Side-chain changes in a nanobody against a sponge beta-catenin-like protein

The binder covers a mostly helical, acidic surface of the Beta-catenin-like protein 1 N-terminal domain-containing protein from Amphimedon queenslandica. It is a 126-residue nanobody, numbered sequentially rather than by an antibody scheme. All structures and effects on binding here are a model's estimates, not measurements.

Target: MPEGELTDEQKLKLLQNLSDDEDENPEVLDAGAVKRMLLSFEKQVLKNQEMRIKFPDQPDKFMESELELNDEIQSLHIISTVPQYYSLLIGARTINTLCGLLTHDNSDICIAVIDLLQELTDTSSIDETEYTEALVEELLNEKVRKY

Starting nanobody: DVQLVESGGGLVQAGGSLRLSCAASGFTFSDYSMYWGRQAPGKGREWVSGISRNGNMKAYASSVKGRFTISRDNAKNTLYLQMNNLKPEDTALYYCVKKSRSYGGLLSGDDDYDYWGQGTQVTVSS

Folding the sequences together gives this model.
Amino acid sequence: MPEGELTDEQKLKLLQNLSDDEDENPEVLDAGAVKRMLLSFEKQVLKNQEMRIKFPDQPDKFMESELELNDEIQSLHIISTVPQYYSLLIGARTINTLCGLLTHDNSDICIAVIDLLQELTDTSSIDETEYTEALVEELLNEKVRKY
Amino acid sequence: DVQLVESGGGLVQAGGSLRLSCAASGFTFSDYSMYWGRQAPGKGREWVSGISRNGNMKAYASSVKGRFTISRDNAKNTLYLQMNNLKPEDTALYYCVKKSRSYGGLLSGDDDYDYWGQGTQVTVSS
Repeated sequence: MPEGELTDEQKLKLLQNLSDDEDENPEVLDAGAVKRMLLSFEKQVLKNQEMRIKFPDQPDKFMESELELNDEIQSLHIISTVPQYYSLLIGARTINTLCGLLTHDNSDICIAVIDLLQELTDTSSIDETEYTEALVEELLNEKVRKY
Repeated sequence: DVQLVESGGGLVQAGGSLRLSCAASGFTFSDYSMYWGRQAPGKGREWVSGISRNGNMKAYASSVKGRFTISRDNAKNTLYLQMNNLKPEDTALYYCVKKSRSYGGLLSGDDDYDYWGQGTQVTVSS
């Protein structure tokens, strides 16, 4: 594969070109963008798990992956502006993954997850509470399953 | 073009302090986690510290934890490293590092495309 690999900057430019429409707003998310964000988050969770397993007593080797995991969790906050896509979080098992991170050894990761879940389940500014109710039900199901 | 310009290095006696700065340009600084790395004479590069995009999470190598403090000012596109209680082992060329990772997760799965500055020399005499 002589030139099948793209640099990160080339990938970013390609993504921007694919979304280079006059109507595009970085704050307007479609289902595809949400799915890609969830995939990126899940990949970073796996990367952090692999680094901690490989280097369990060497924080210098896994802490970068925890900073990157934190940034992925922070990026998911914008999904609270598109609650019609909360079904994608349920379908991709993202709620299950977030609940698993509540026992993470790094308390900053735990706090980041709690803050995200609090925002996603906050109904005070959402007109259609059925979406948050579906998320809350999935959270309750995940908690029952873990005991 | 991505540019990272470090400053604030110098010669200091053991136990002393220095504050490093990194001026960033050519990218949206607040969209990226930022890092300090260093390279001691005759050794490979090592990770020193990192800070999340909004500064809510900071991490340190075990050799500097409790002595070094990373910070950022996103309004000024500047990364900082406060180094206290310096030791001769801290003698190194210090680099500001931007990872190639973008928000939204559309990376190649290869994050080896790091951007490193020219570095600023820190020399700690015993």

Initially, the binder's CDR2 lies across the target's Met63, Leu67, Asn70 and Asp71. The binder's Tyr35 and Lys99 meet the target's Glu64, and its framework Ser62 hydrogen-bonds to Asp60. Each round makes one change to the parent, the best design so far.

1. For R53I, in CDR2, predicted affinity is down. Isoleucine keeps the backbone hydrogen bond to the target's Asp71 but gives up arginine's salt bridge and packing there. The binder moves, and its Asn56 loses a hydrogen bond to the target's Asn70. Charge pairing seems useful in this parent, which is retained.

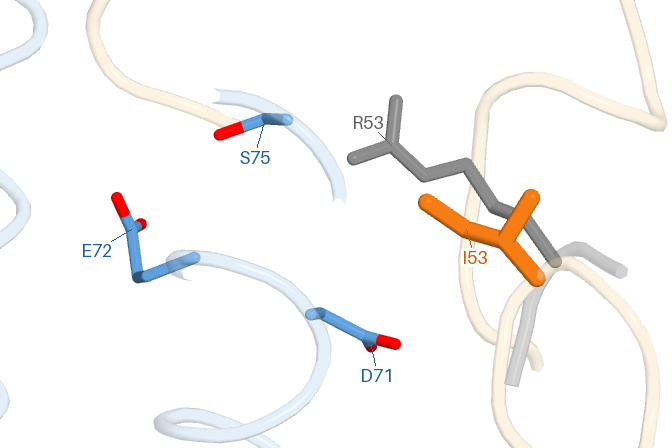
R53I beside the target's Asp71, Glu72 and Ser75, with the old side chain gray, the new one orange and target residues blue. These views use one predicted model apiece and draw its polar contacts as dashes; the text follows the consensus of the predictions, so the two can differ.

2. S52T, in CDR2, merits attention because it greatly impairs predicted binding. Serine only grazes the target's Leu67, Asn70 and Asp71, and with threonine the model cannot place the binder reliably. The extra methyl group may not fit this parent's arrangement, so serine stays.

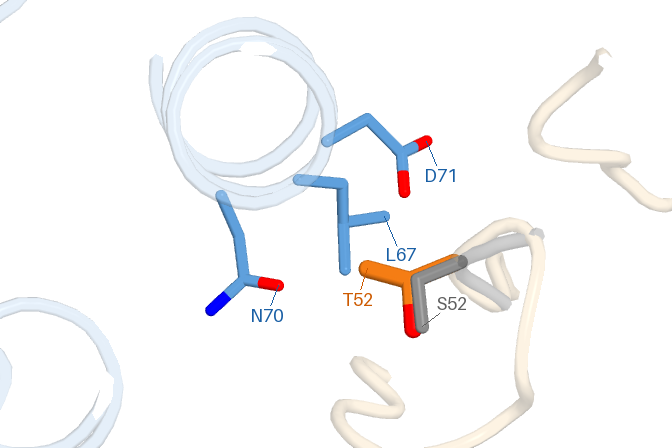
S52T with the target's Leu67, Asn70 and Asp71.

3. All told, the M57F variant is expected to bind far more weakly. This CDR2 methionine nestles among the target's Glu66, Leu67, Asn70 and Asp108, whereas phenylalanine yields no dependable complex. A flexible chain may follow this surface better than a rigid ring.

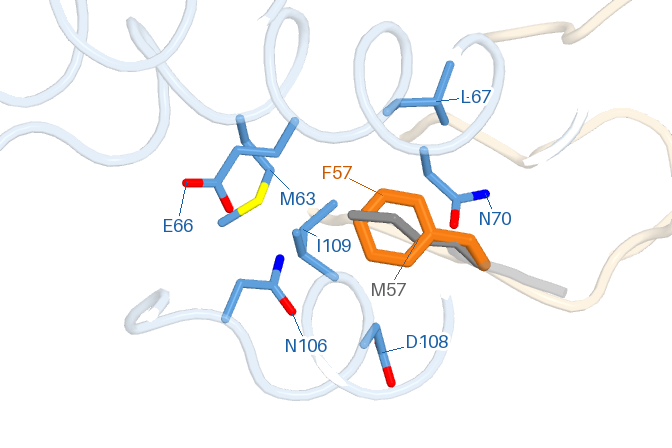
M57F among the target's Glu66, Leu67, Asn70 and Asp108.

4. Relative to the parent, S100G keeps predicted affinity near baseline. Neither residue at this CDR3 position touches the target consistently. The binder repositions and its Leu106 and Leu107 leave the target's Leu15 and Asp8, suggesting that those contacts matter little. The change is not kept.

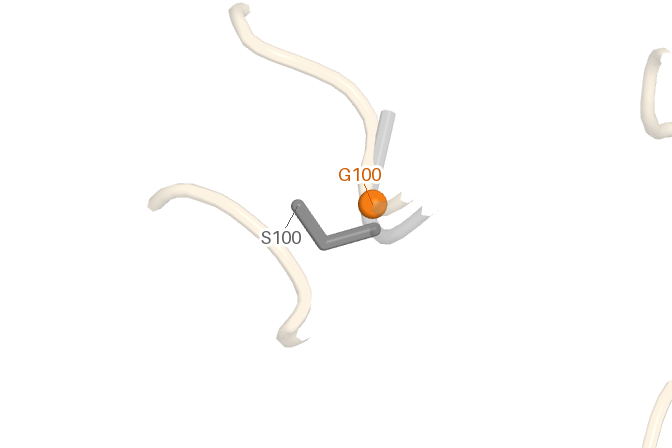
S100G, with the old binder overlaid on the new pose and no target residue near enough to draw.

5. With Y35R, in CDR1, the affinity prediction goes up. Arginine preserves tyrosine's packing against the target's Glu64 and Leu67 and adds a salt bridge to Glu64, plausibly because it combines a long hydrocarbon stem with a positive tip. As the binder resettles, its Ser33, Trp47 and Arg53 gain hydrogen bonds to the target's Asp71, Glu64 and Ser75, respectively. This variant becomes the parent.

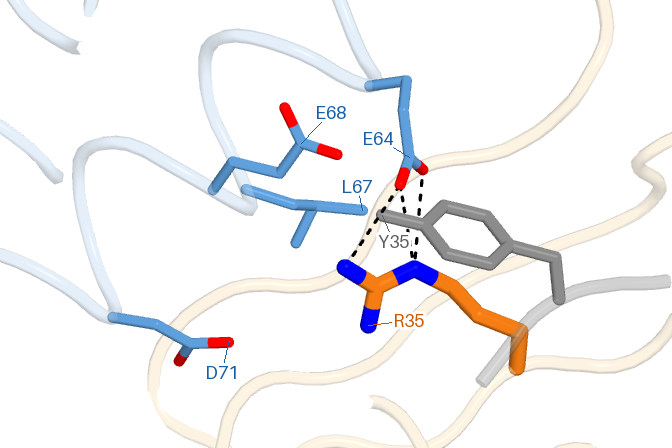
Y35R with the target's Glu64, Leu67, Glu68 and Asp71.

6. L106P, in CDR3, is of interest because it hardly moves predicted binding. Leucine merely brushes the target's Ala33 and Arg36, and proline makes no lasting contact. The binder's Arg53 and Tyr103 also release the target's Ser75, apparently at little cost. The parent stands.

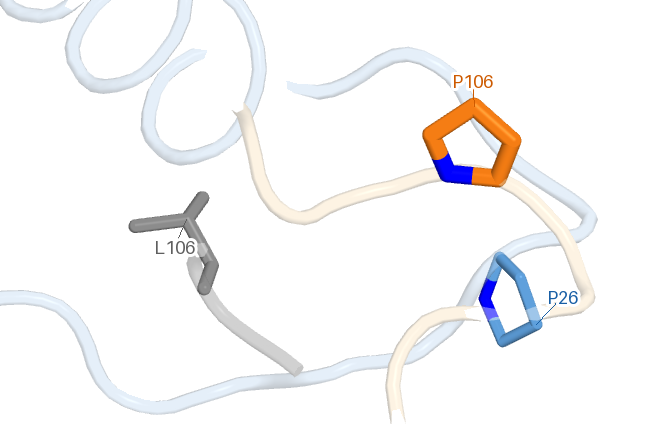
L106P near the target's Pro26, with the old binder overlaid on the new pose.

7. On balance, M57F in the Arg35 parent is predicted to bind much more weakly. Methionine still rests against the target's Glu66, Leu67, Asn70 and Asp108, and the ring again leaves the binder's placement uncertain. Methionine remains.

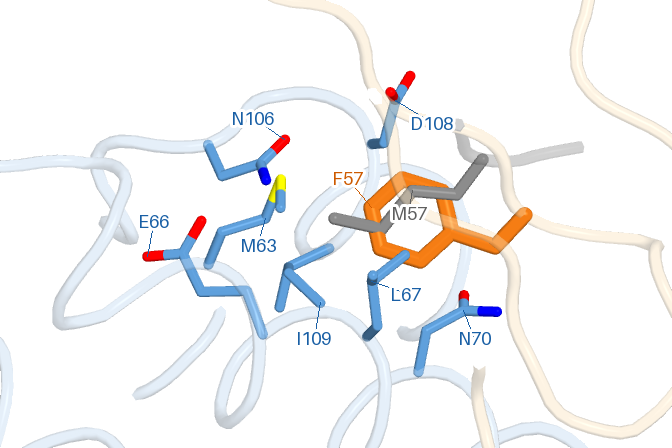
M57F beside the target's Glu66, Leu67, Asn70 and Asp108.

8. Against the current parent, R53I raises predicted affinity. Here arginine hydrogen-bonds to the target's Ser75 and no longer has the salt bridge it held in round 1, so replacing it probably costs less. Isoleucine lies against the target's Asp71, with a backbone hydrogen bond to it. The binder's Lys99 also gains a salt bridge to the target's Glu68, and its Ser102 a backbone hydrogen bond to Ser40. Ile53 is carried forward alongside Arg35.

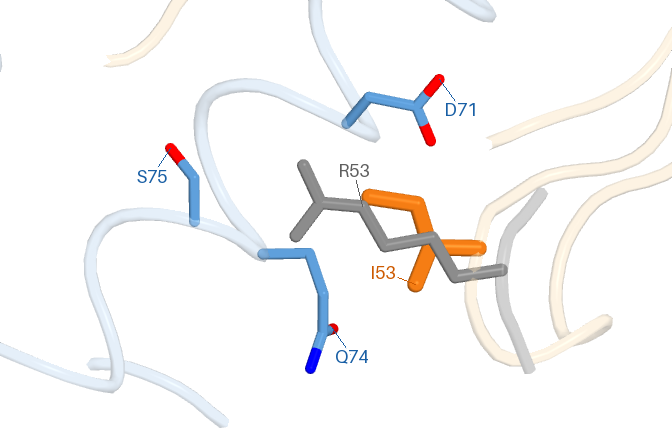
R53I with the target's Asp71, Gln74 and Ser75.

9. For G50S, in CDR2, computed affinity falls steeply. Glycine sits just within reach of the target's Leu67, and serine produces no trustworthy binding arrangement. There may be no room here for even a small polar side chain, and glycine stays.

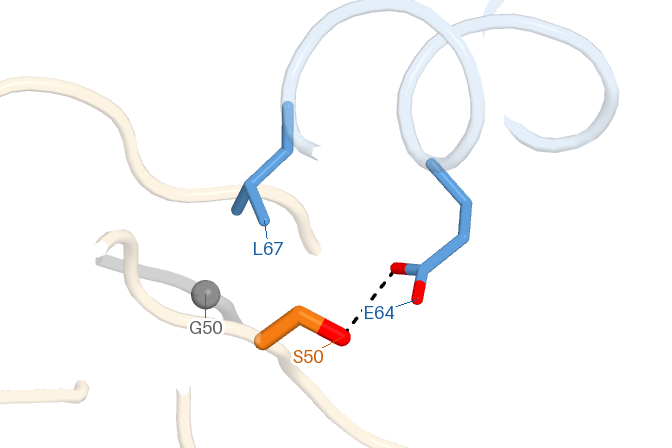
G50S near the target's Glu64 and Leu67.

10. S102I, in CDR3, is notable for leaving predicted binding about the same. Serine hydrogen-bonds to the target's Glu72 and, through the backbone, to Ser40. Isoleucine only skims both as the binder adjusts. These bonds appear dispensable, perhaps because water can replace them. The parent is unchanged.

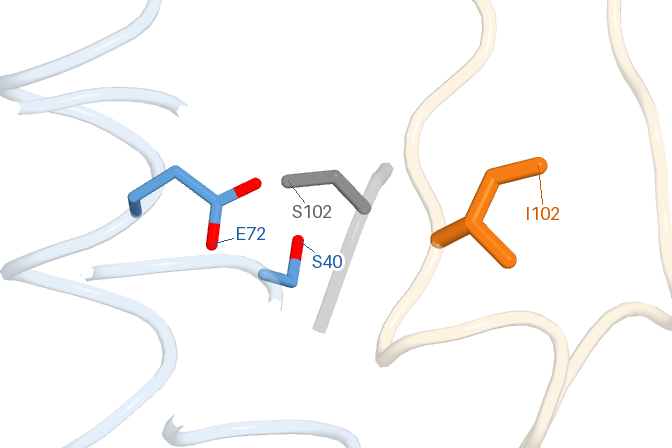
S102I with the target's Ser40 and Glu72.

11. Overall, the L106F variant is modelled to bind much as the parent does. Leucine's faint contact with the target's Glu27 gives way to a ring resting on Lys43, with some movement of the binder. As with proline, this CDR3 position seems to contribute little, and leucine is retained.

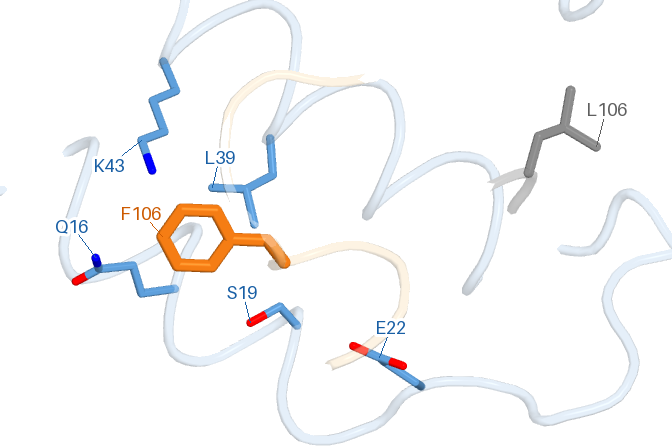
L106F near the target's Leu39 and Lys43, with the old binder overlaid on the new pose.

12. Compared with the parent, G104W holds predicted affinity about level. This CDR3 glycine lies at the fringe of the target's Arg36 and Met37, and even tryptophan only grazes Met37. The added bulk presumably finds no pocket to fill, and it is not adopted.

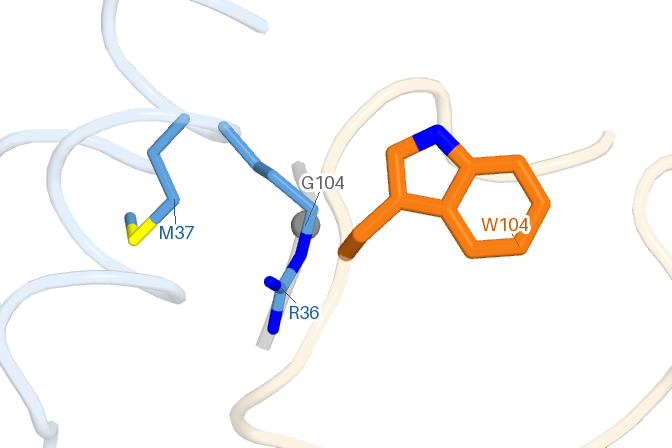
G104W beside the target's Arg36 and Met37.

13. With M57F, now alongside Arg35 and Ile53, predicted affinity is sharply down. Phenylalanine does settle against the same target residues as methionine: Glu66, Leu67, Asn70 and Asp108. The contacts alone do not explain the loss, although a poorer fit of the rigid ring would agree with both earlier attempts. Methionine is kept.

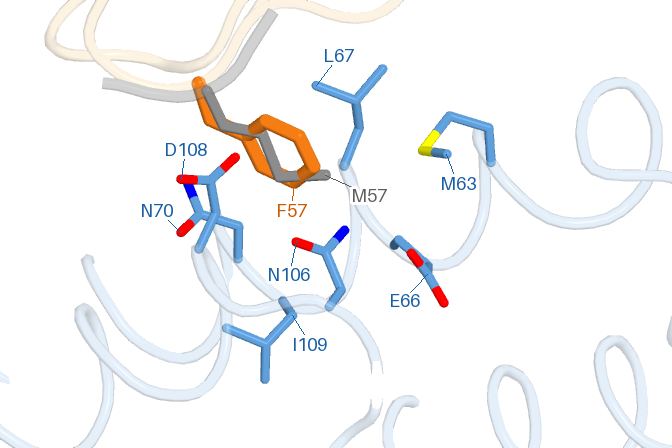
M57F with the target's Met63, Glu66, Leu67, Asn70 and Asp108.

14. S52T deserves a second look because, in this parent, it improves predicted binding. Threonine turns serine's glancing contacts with the target's Leu67, Asn70 and Asp71 into close packing. The binder reorients, its Arg101 gaining a hydrogen bond to the target's Ser40 and a salt bridge to Glu72, while its Ser102 lets go of Ser40. The contrast with round 2 suggests that Arg35, Ile53 or both make room for the methyl group. Thr52 joins the parent.

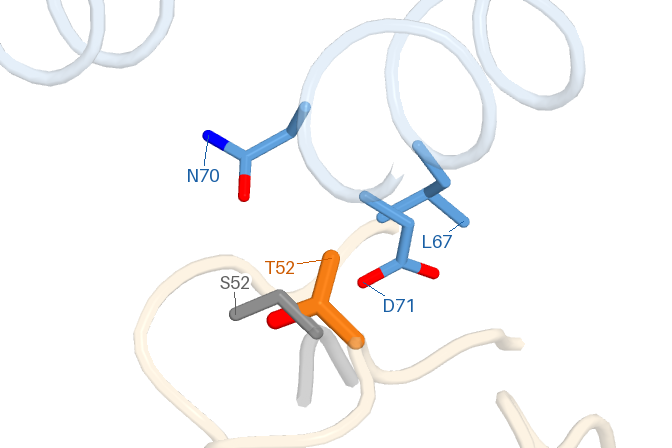
S52T against the target's Leu67, Asn70 and Asp71.

15. In sum, the S33F variant is expected to bind far less strongly. This CDR1 serine hydrogen-bonds to the target's Asp71, while phenylalanine leaves the model unsure where the binder sits. The ring cannot supply that bond and probably crowds the site, so serine stays.

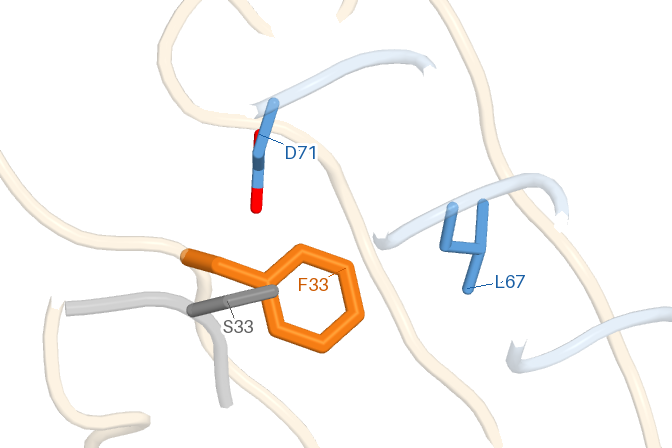
S33F near the target's Leu67 and Asp71.

16. Taking the parent as baseline, I53G greatly lowers predicted affinity. The backbone hydrogen bond to the target's Asp71 survives, but the side-chain packing disappears. The binder's Asn56 also loses its bond to the target's Asn70, and its Arg101 leaves Ser40 and Glu72. Glycine may loosen a loop that a larger residue steadies. Isoleucine is retained.

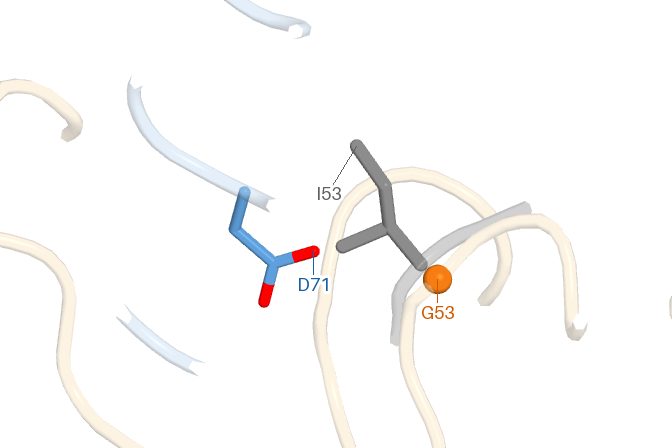
I53G beside the target's Asp71.

17. For the reversion R35Y, the affinity prediction drops heavily. Tyrosine touches the target's Glu64 and hydrogen-bonds to Glu68, but lacks the salt bridge and the contact with Leu67. The binder's Ser33, Trp47 and Arg101 lose hydrogen bonds, and new packing elsewhere does not compensate. As in round 5, a positive charge seems to suit this acidic spot, and arginine stays.

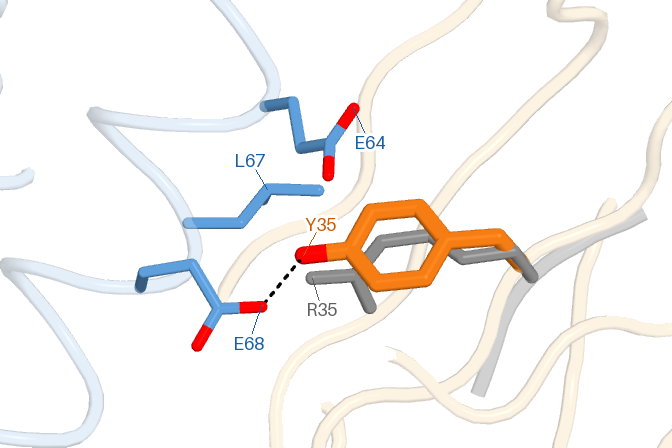
R35Y with the target's Glu64, Leu67 and Glu68.

18. A59Y, in CDR2, is instructive because it severely impairs predicted binding. Tyrosine keeps alanine's contacts with the target's Met63 and Leu67 and adds packing and a hydrogen bond at Asp60. However, the binder is displaced, its Trp47 losing the bond to the target's Glu64 and its Arg101 losing Ser40 and Glu72. The local gain apparently costs the wider fit, so alanine remains.

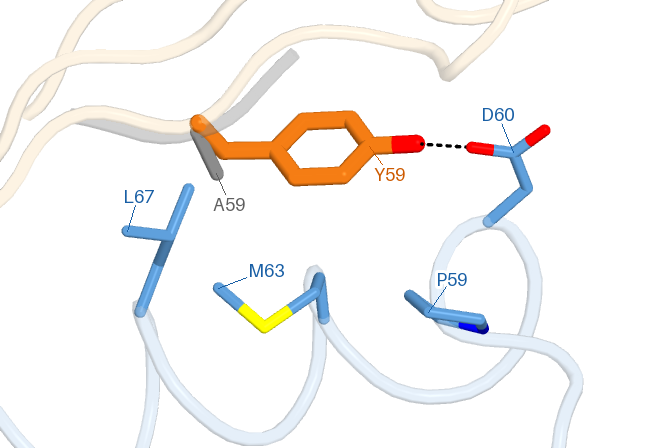
A59Y with the target's Asp60, Met63 and Leu67.

The best design is the variant from round 14, carrying Y35R, S52T and R53I. It has a confidently modelled interface and is predicted to bind far better than the starting nanobody.

Final nanobody: DVQLVESGGGLVQAGGSLRLSCAASGFTFSDYSMRWGRQAPGKGREWVSGITINGNMKAYASSVKGRFTISRDNAKNTLYLQMNNLKPEDTALYYCVKKSRSYGGLLSGDDDYDYWGQGTQVTVSS

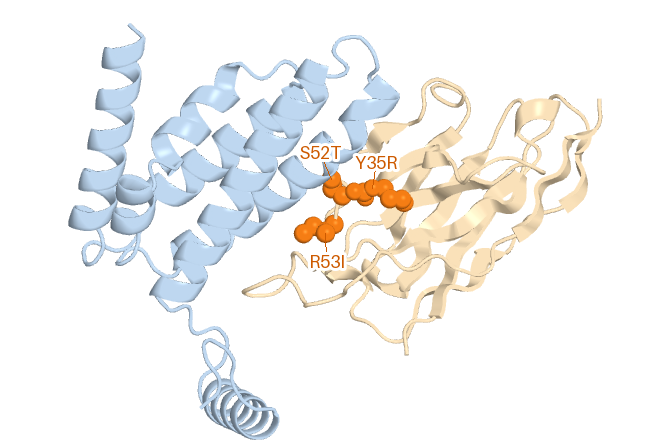
The final complex, with the target pale blue, the binder pale orange and the changed side chains as orange spheres.

The predictions favor a binder that pairs charges with this acidic surface while fitting closely around the target's Leu67. Binder position 35 prefers arginine, facing the target's Glu64 together with Lys99, while the binder's Arg101 pairs with the target's Glu72. Around the target's Asp71, the favored binder residues are a small hydrogen-bonding serine at 33, threonine at 52 and isoleucine at 53. The last two help only after earlier changes, so their value depends on the parent. Near the target's Leu67, the model favors glycine at binder position 50, flexible methionine at 57 and compact alanine at 59.

The changes to avoid are aromatic rings at binder positions 33, 57 and 59, tyrosine at 35, serine at 50 and glycine at 53. Those tried at CDR3 positions 100, 102, 104 and 106 offer no clear predicted gain.